Redesigning an antibody Fv against a DUF721 protein

The target is a DUF721 domain-containing protein from Bacteroidota: MRKSNTENIGNLLQDFVRILNIDEKLKETKIISAWEKLVGKRISKATSNIYIRNHILYVHVSSSIVRQELSMVKEDLLMRLNTEQAEGLLDKIVIK

The starting Fv, numbered sequentially along each chain: VH: QVQLVQSGAEVKKPGASVKVSCKASGYTLTDGLLHWVRQAPGQGLEYMGWIFPYNGLTNYAQKFQGRVTMTRDTSISTVYMEVRRLRSDDTAVYYCATLAEDFDVWGQGTLVTVSS VL: DIVMTQSPSSLSASVGDRVTITCRASQNDSDDLHWYQHEPGKAPKLLIYAASNLAGGVTSRFSGSGSGTDFTLTISTLQPEDFATYYCLQFHGSTITFGGGTKVDIK

In silico complex, binder last:
């Protein structure tokens, strides 16, 4: 075991950073897996890809009408995701 | 089978209100928006607005602001559309519809007749 | 205010004719323009979505084209069941607009 106070503090800070990064990724995974429950089976079947980048949820849909419907309600969906799953992680939803 | 079943025809006097129901079966009502469209005799289709039954959010076309209310009861898979202060030019067939390419379902229509 | 202008408002045609109906949007929002068929006494039915895609169960006699503000519905060989009124529809932000309709009658 290393006994240097400087090495111990450095290692603790690195572990803390790793834990914070893992926690953020777990929240992102929860948001993505909650998509089906949030929008229902029909919209989930029309969702071809979903991911988070730079605090933006990107949702790709294969249906033009579903894309327009989601665009109509996306602000309420954002609030719901941030309240239930994201805890303020998301800044925006982009429907493509 | 997937369907939207609407309440029956109604006859109302000017100034009254009408509430039309739209019950979903064969799919989950909260899966997307439900739209209301009407057609007056000899006229084209007129868009009225939408409800998102998952959260109750609504949006009404400007012509209907202040006179139309849409609500839902998800426990019985039903949406309601109410028009208040009816006028004779509100006589129309009222439809609920999904308006979705992968899921184009329309109610059978509800004739509302407004006559003195 | 978004306006969808359909032309013509009505037309007379014979079985076997090629029919072309146009829809012009007052603003260039997207290619998310849709075509509906409405037979009297029935609910409307989706024909074409996103300007050019055939809806499920719709015969290939129907086709759509166009982009931006100008869109076209074509019936290649008119059949007796095609005599109906046709509407374009477009999404605009939080609302939807129908065109005024085009009635296709027997000549």
């Amino acid at each position: 075991m290393r006994k240097s106070n400087t090495e111990n503090i450095g290692n603790l800070l690195q572990d803390f950073v790793r834990i914070l990064n893992i926690d953020e990724k777990l929240k992102e995974t929860k948001i993505i897996s909650a998509w089906e429950k949030l929008v229902g089976k029909r919209i989930s079947k029309a969702t071809s890809n979903i991911y988070i980048r730079n605090h933006i949820l990107y949702v790709h849909v294969s249906s033009s009408i579903v894309r327009q419907e989601l665009s109509m309600v996306k602000e309420d969906l954002l609030m719901r995701l941030n309240t239930e799953q994201a805890e303020g992680l998301l800044d925006k939803i982009v429907i493509k | 089978q997937v369907q939207l079943v609407q309440s029956g025809a109604e006859v109302k006097k000017p100034g009254a209100s009408v509430k039309v129901s739209c019950k979903a079966s064969g799919y989950t009502l909260t899966d997307g928006l439900l739209h209301w469209v009407r057609q007056a005799p000899g006229q084209g289709l007129e868009y009225m607005g939408w409800i998102f039954p998952y959260n109750g959010l609504t949006n009404y076309a400007q012509k209907f602001q202040g006179r139309v209310t849409m609500t839902r009861d998800t426990s019985i898979s039903t949406v309601y559309m109410e028009v208040r202060r009816l006028r004779s030019d509100d006589t129309a067939v009222y439809y609920c519809a999904t308006l979705a390419e992968d899921f184009d379902v329309w109610g059978q229509g509800t004739l509302v007749t407004v006559s003195s | 205010d978004i306006v969808m202008t359909q032309s013509p408002s009505s037309l007379s045609a014979s079985v076997g004719d090629r029919v072309t109906i146009t829809c012009r949007a007052s603003q260039n929002d997207s290619d998310d323009l849709h075509w509906y068929q409405h037979e009297p006494g029935k609910a409307p039915k989706l024909l074409i979505y996103a300007a050019s895609n055939l809806a499920g169960g719709v015969t290939s006699r129907f086709s759509g084209s166009g982009s931006g503000t100008d869109f076209t519905l074509t019936i290649s060989t008119l059949q007796p069941e095609d005599f109906a009124t046709y509407y374009c529809l477009q999404f605009h932000g939080s609302t939807i607009t129908f065109g005024g309709g085009t009635k296709v009658d027997i000549k």

Every structure and every shift in binding described here comes from computer prediction, with nothing measured at the bench.

1. What does a bigger side chain do in the heavy chain's CDR3? Heavy A100F puts a phenyl ring on an alanine that only grazes the target's R42 and I65. Predicted affinity stays about the same. The variant cannot be placed reliably, so there is no telling what the ring touches, and the starting design stays.

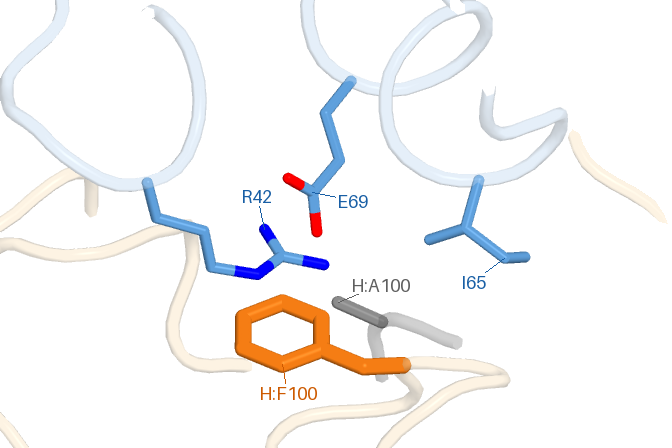
Heavy A100F near target R42, I65 and E69, with the old side chain in gray, the new one in orange and the target in blue. The close-ups each come from a single predicted structure, whose polar contacts are dashed; only those that persist from model to model count as bonds in the text.

2. What happens when one acid is added and another removed? In heavy F52D + D102N, the CDR2 phenylalanine being replaced rests against target V73, and the CDR3 aspartate forms a salt bridge with target R42. The modelled interface deteriorates, and the pair is dropped. The new contacts are uncertain. Either putting charge beside a valine or neutralizing an arginine's partner could be responsible.

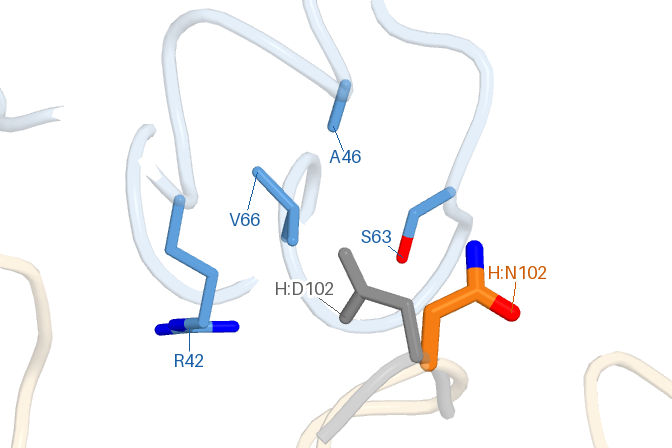
Heavy D102N with target R42, A46, S63 and V66.

3. How do heavy Y54F + light I96R fare? Heavy Y54 lies against target L38 and R80 and hydrogen-bonds to the latter, while light I96, in CDR3, touches target M72. Predicted affinity decreases, so neither change stays. No dependable structure emerges, but phenylalanine lacks the tyrosine's hydroxyl, and arginine brings charge to a nonpolar contact. Their effects cannot be separated.

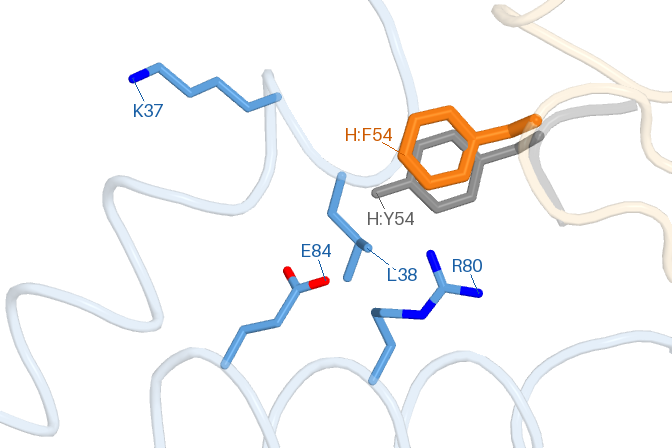
Heavy Y54F among target K37, L38, R80 and E84.

4. What about more polar residues on both chains? Heavy L33T + light A50E alters a CDR1 leucine that sits against target E69 and M72, and a CDR2 alanine that skims target S64. The pair is set aside because the modelled interface deteriorates. With the binding geometry unresolved, one guess is that threonine is too short to fill the leucine's place, though the added charge may also contribute.

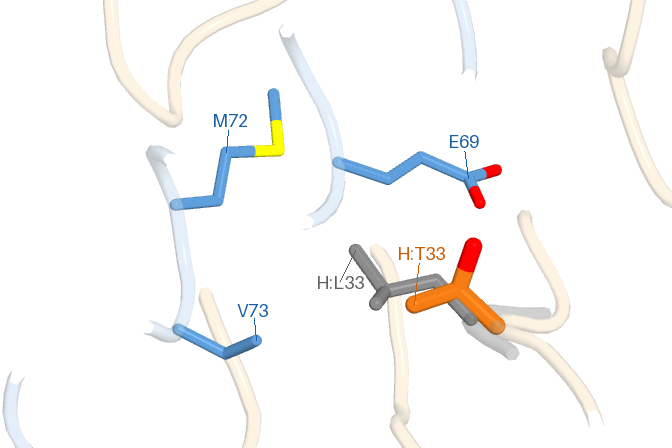
Heavy L33T beside target E69, M72 and V73.

5. Does the threonine in the light chain's CDR3 matter? Light T95A trims a residue that only brushes target M72. Predicted affinity hardly moves, and the starting design remains the best so far. The variant's placement is uncertain, but the result suggests that the threonine contributes little.

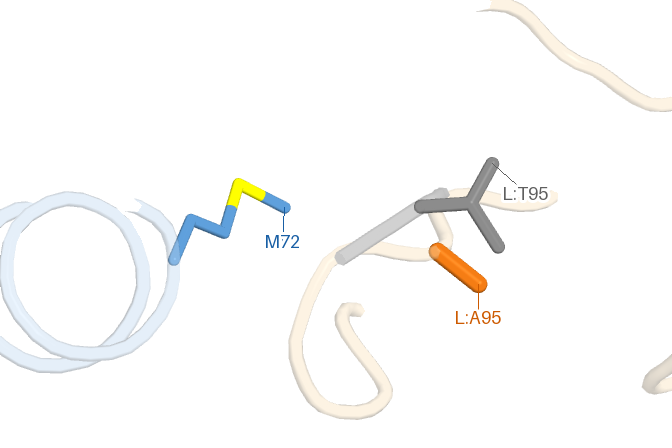
Light T95A next to target M72.

6. What follows from shortening a side chain in heavy CDR2? Heavy N55A removes an asparagine that hydrogen-bonds to target D76. The modelled interface improves, making this the best design so far. The backbone of heavy A55 now hydrogen-bonds to target R80, while heavy F52 gains contact with target V39 and heavy L57 with target D76. The benefit probably comes from the loop settling differently, more than from the alanine side chain itself.

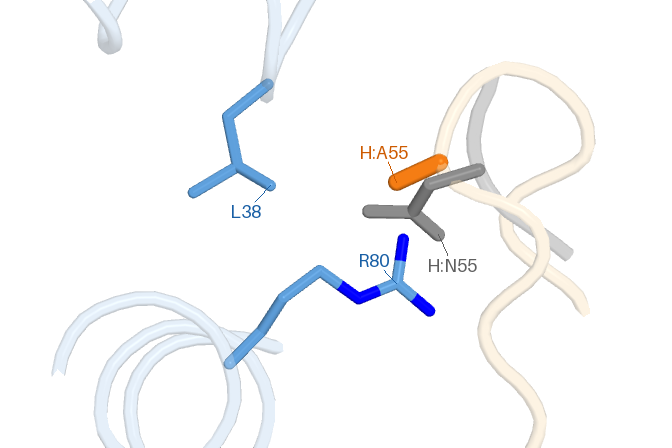
Heavy N55A with target L38 and R80.

7. What if a glycine in heavy CDR1 gets a polar side chain? Heavy G32Q fills a position that has only faint contact with target R42. There is no appreciable shift in predicted affinity, and glycine stays. Yet the glutamine hydrogen-bonds to target R42 and E69, and heavy D31 gains a bond to the backbone of target R42. These bonds may only repay the cost of taking polar groups out of water.

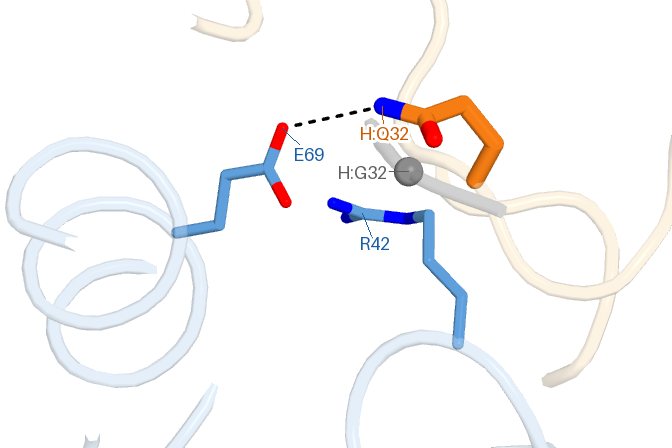
Heavy G32Q with target R42 and E69.

8. Does swapping one polar residue for another in light CDR1 register? Light S30N replaces a serine that has no consistent contact with the target. The modelled interface is essentially unchanged, and the change is not kept. The asparagine makes no lasting contact either, which likely explains the indifference.

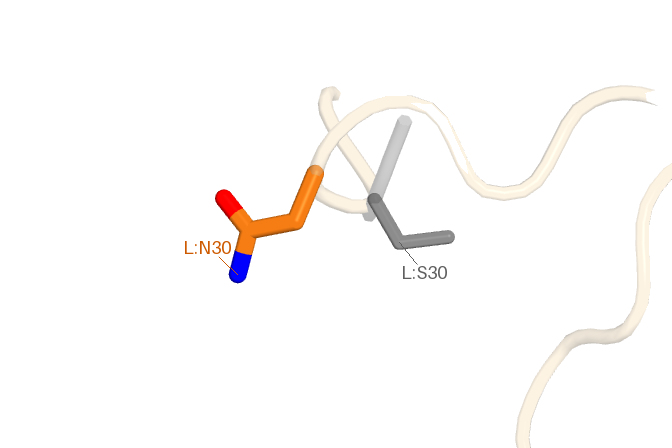
Light S30N, with no target residue near enough to be drawn.

9. How does the site respond to long, flexible polar side chains? Heavy L33K + Y54Q replaces a leucine now nestled against target E69 and V73 and a tyrosine lying along target K37, L38, V39 and G40. Predicted affinity decreases sharply, and both changes are discarded. No trustworthy pose is found. Lysine might have paired with the target's glutamate, but losing nonpolar packing at heavy 33 would fit both this round and round 4. Neither isolates that position.

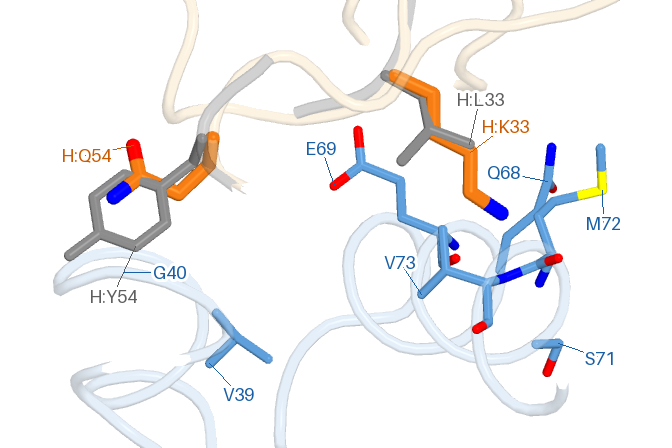
Heavy L33K + Y54Q with target V39, G40, E69, M72 and V73.

10. What do acids do near the target's R80? Heavy A55D + G56D changes the alanine whose backbone bonds to that arginine and a glycine that just reaches it. Predicted affinity holds roughly level, so the round 6 design stays. Heavy D55 lies against target R80 and forms a salt bridge with it, heavy D56 finds no regular partner, and heavy F52 loses target V39. The new charge pair and the lost packing may cancel.

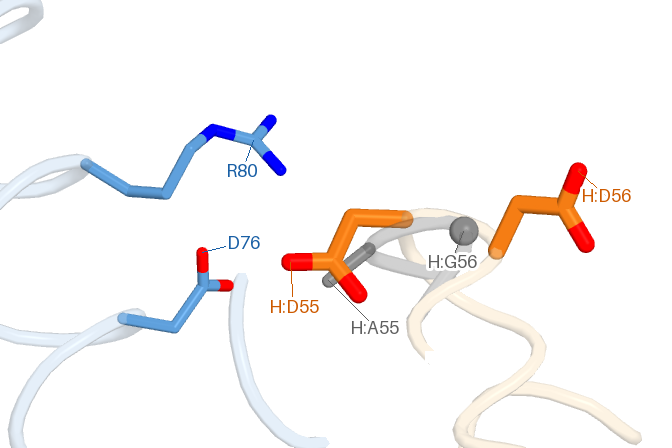
Heavy A55D + G56D near target D76 and R80.

11. What comes of adding a ring on one chain and exchanging a ring on the other? Heavy G32F + light F91H changes the glycine at the edge of target R42 and a CDR3 phenylalanine pressed against target Q68 and M72. The modelled interface improves greatly, and this becomes the best design so far. Heavy F32 packs against target R42 and I65, light H91 both touches and hydrogen-bonds to target Q68, and heavy H35 gains contact with target M72. Phenylalanine may cover the arginine in a way that glutamine did not, while histidine offers an amide both a ring and a polar partner. The credit belongs to the pair.

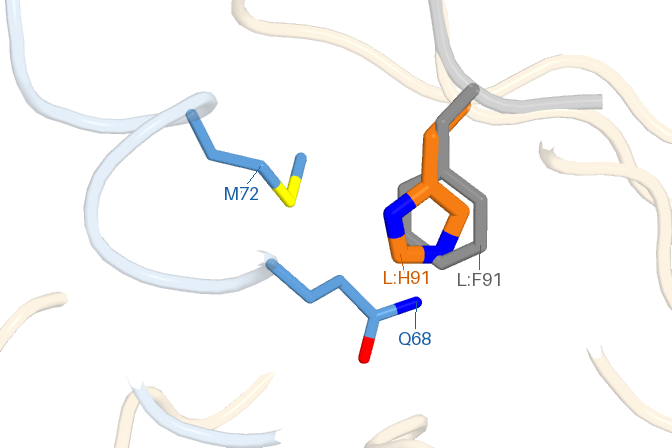
Light F91H with target Q68 and M72.

12. What is the effect of enlarging two heavy-chain residues? Heavy L57W + A100S replaces a leucine resting on target D76, L77 and R80 and an alanine loosely touching target I65, Q68 and E69. Predicted affinity is much as before, and neither change is adopted. The tryptophan extends the leucine's contacts to target V73, but the backbone bond from heavy A55 to target R80 disappears, perhaps offsetting that gain. The serine remains as marginal as the alanine.

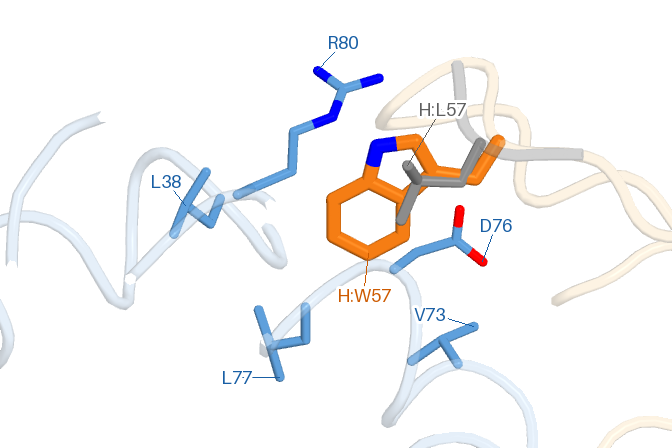
Heavy L57W against target L38, V73, D76, L77 and R80.

13. How does aspartate at heavy 55 behave in different company? Heavy A55D + T58Y replaces the alanine bonded through its backbone to target R80 and a threonine that grazes target D76. The modelled interface deteriorates badly, leaving the round 11 design in place. The aspartate again forms a salt bridge with target R80, and the tyrosine scarcely reaches target D76. These contacts do not explain the drop. Round 10 tolerated the same aspartate, so the tyrosine or the altered background may be involved.

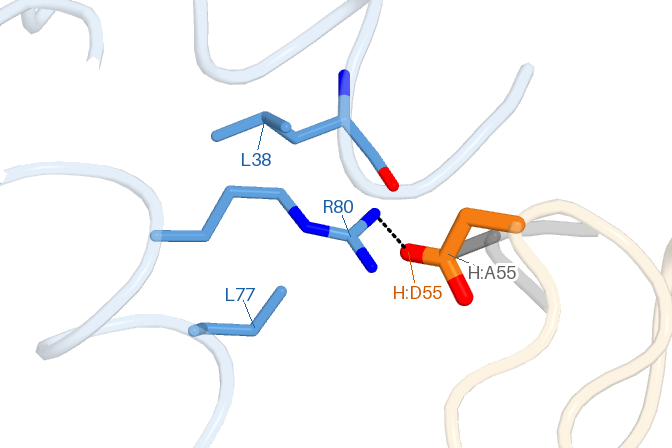
Heavy A55D with target L38, L77 and R80.

14. What does heavy F52D do on its own? The phenylalanine now sits against target V39 and I43. Predicted affinity decreases steeply, and the ring is retained. Although the variant has no reliable pose, this time the loss traces to a single change. A short, charged side chain is probably a poor substitute on this hydrophobic patch, which also fits round 2.

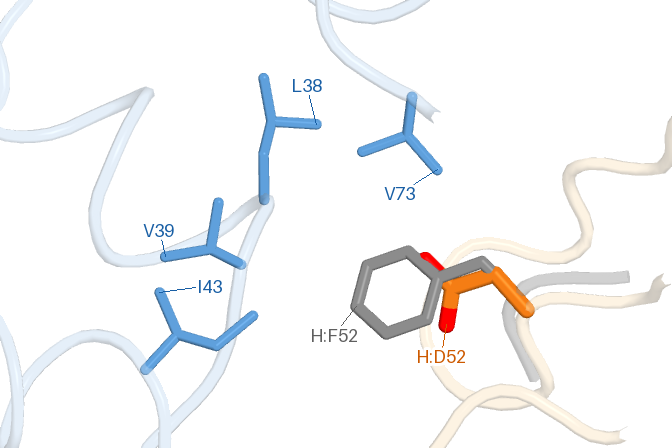
Heavy F52D beside target L38, V39, I43 and V73.

15. What happens with aromatic rings at two small residues? Heavy A55F + light T95Y alters the alanine bonded to target R80 and the threonine at the fringe of target M72. A large decrease in predicted affinity rules the pair out. Where the rings would sit is unclear. Crowding is plausible at either position, since only smaller residues have been tolerated at each.

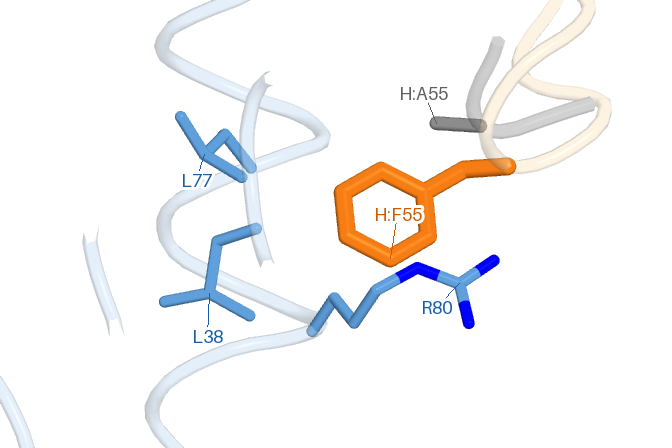
Heavy A55F near target L38, L77 and R80.

16. How do neighboring asparagines fare in heavy CDR2? Heavy Y54N + A55N replaces the tyrosine, which covers target K37 through G40 and bonds to the backbone of K37, and restores the original residue in place of the alanine bonded to target R80. The modelled interface improves, and both changes are kept. Heavy N54 hydrogen-bonds to the backbone of target K37 and L38, while heavy N55 touches target L38 and bonds to its backbone. Short amides seem to suit this stretch of main chain. In the starting design, heavy N55 bonded to target D76 instead, so its value probably depends on its neighbors.

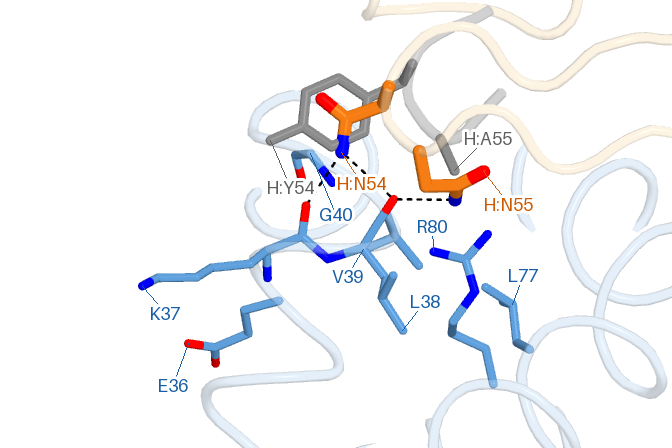
Heavy Y54N + A55N with target K37, L38, V39, G40 and R80.

The best design overall comes from round 16 and differs from the start by heavy G32F + heavy Y54N + light F91H. Its predicted affinity is far higher than the starting design's, though the modelled interface is only moderately confident.

The final sequence: VH: QVQLVQSGAEVKKPGASVKVSCKASGYTLTDFLLHWVRQAPGQGLEYMGWIFPNNGLTNYAQKFQGRVTMTRDTSISTVYMEVRRLRSDDTAVYYCATLAEDFDVWGQGTLVTVSS VL: DIVMTQSPSSLSASVGDRVTITCRASQNDSDDLHWYQHEPGKAPKLLIYAASNLAGGVTSRFSGSGSGTDFTLTISTLQPEDFATYYCLQHHGSTITFGGGTKVDIK

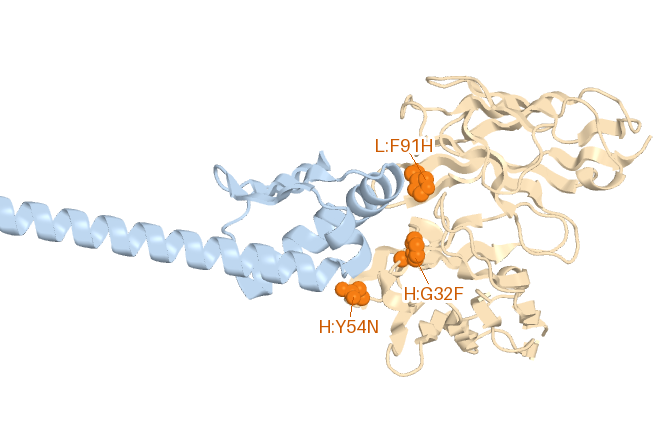
The final complex, with the target in pale blue, the binder in pale orange and the side chains that differ from the start as orange spheres.

So what does this target want? On its mostly helical surface, the predictions favor nonpolar cover for V39, M72, V73 and L77, supplied by heavy L33, W50, F52 and L57 and light I96. The firmest evidence is for keeping the ring at heavy 52. They also favor an aromatic at heavy 32 against target R42, together with a polar ring at light 91, which joins light D32 and H34 in hydrogen-bonding to target Q68. Along the backbone of target K37 and L38, they favor asparagines at heavy 54 and 55 as a pair.

The predictions argue against aspartate at heavy 52. More tentatively, because the changes came in pairs, they disfavor polar replacements at heavy 33, charge at light 96 and bulky rings at heavy 55, heavy 58 or light 95. An extra polar contact is not enough in itself: neither glutamine's bonds to target R42 and E69 nor a salt bridge to target R80 comes with higher predicted affinity.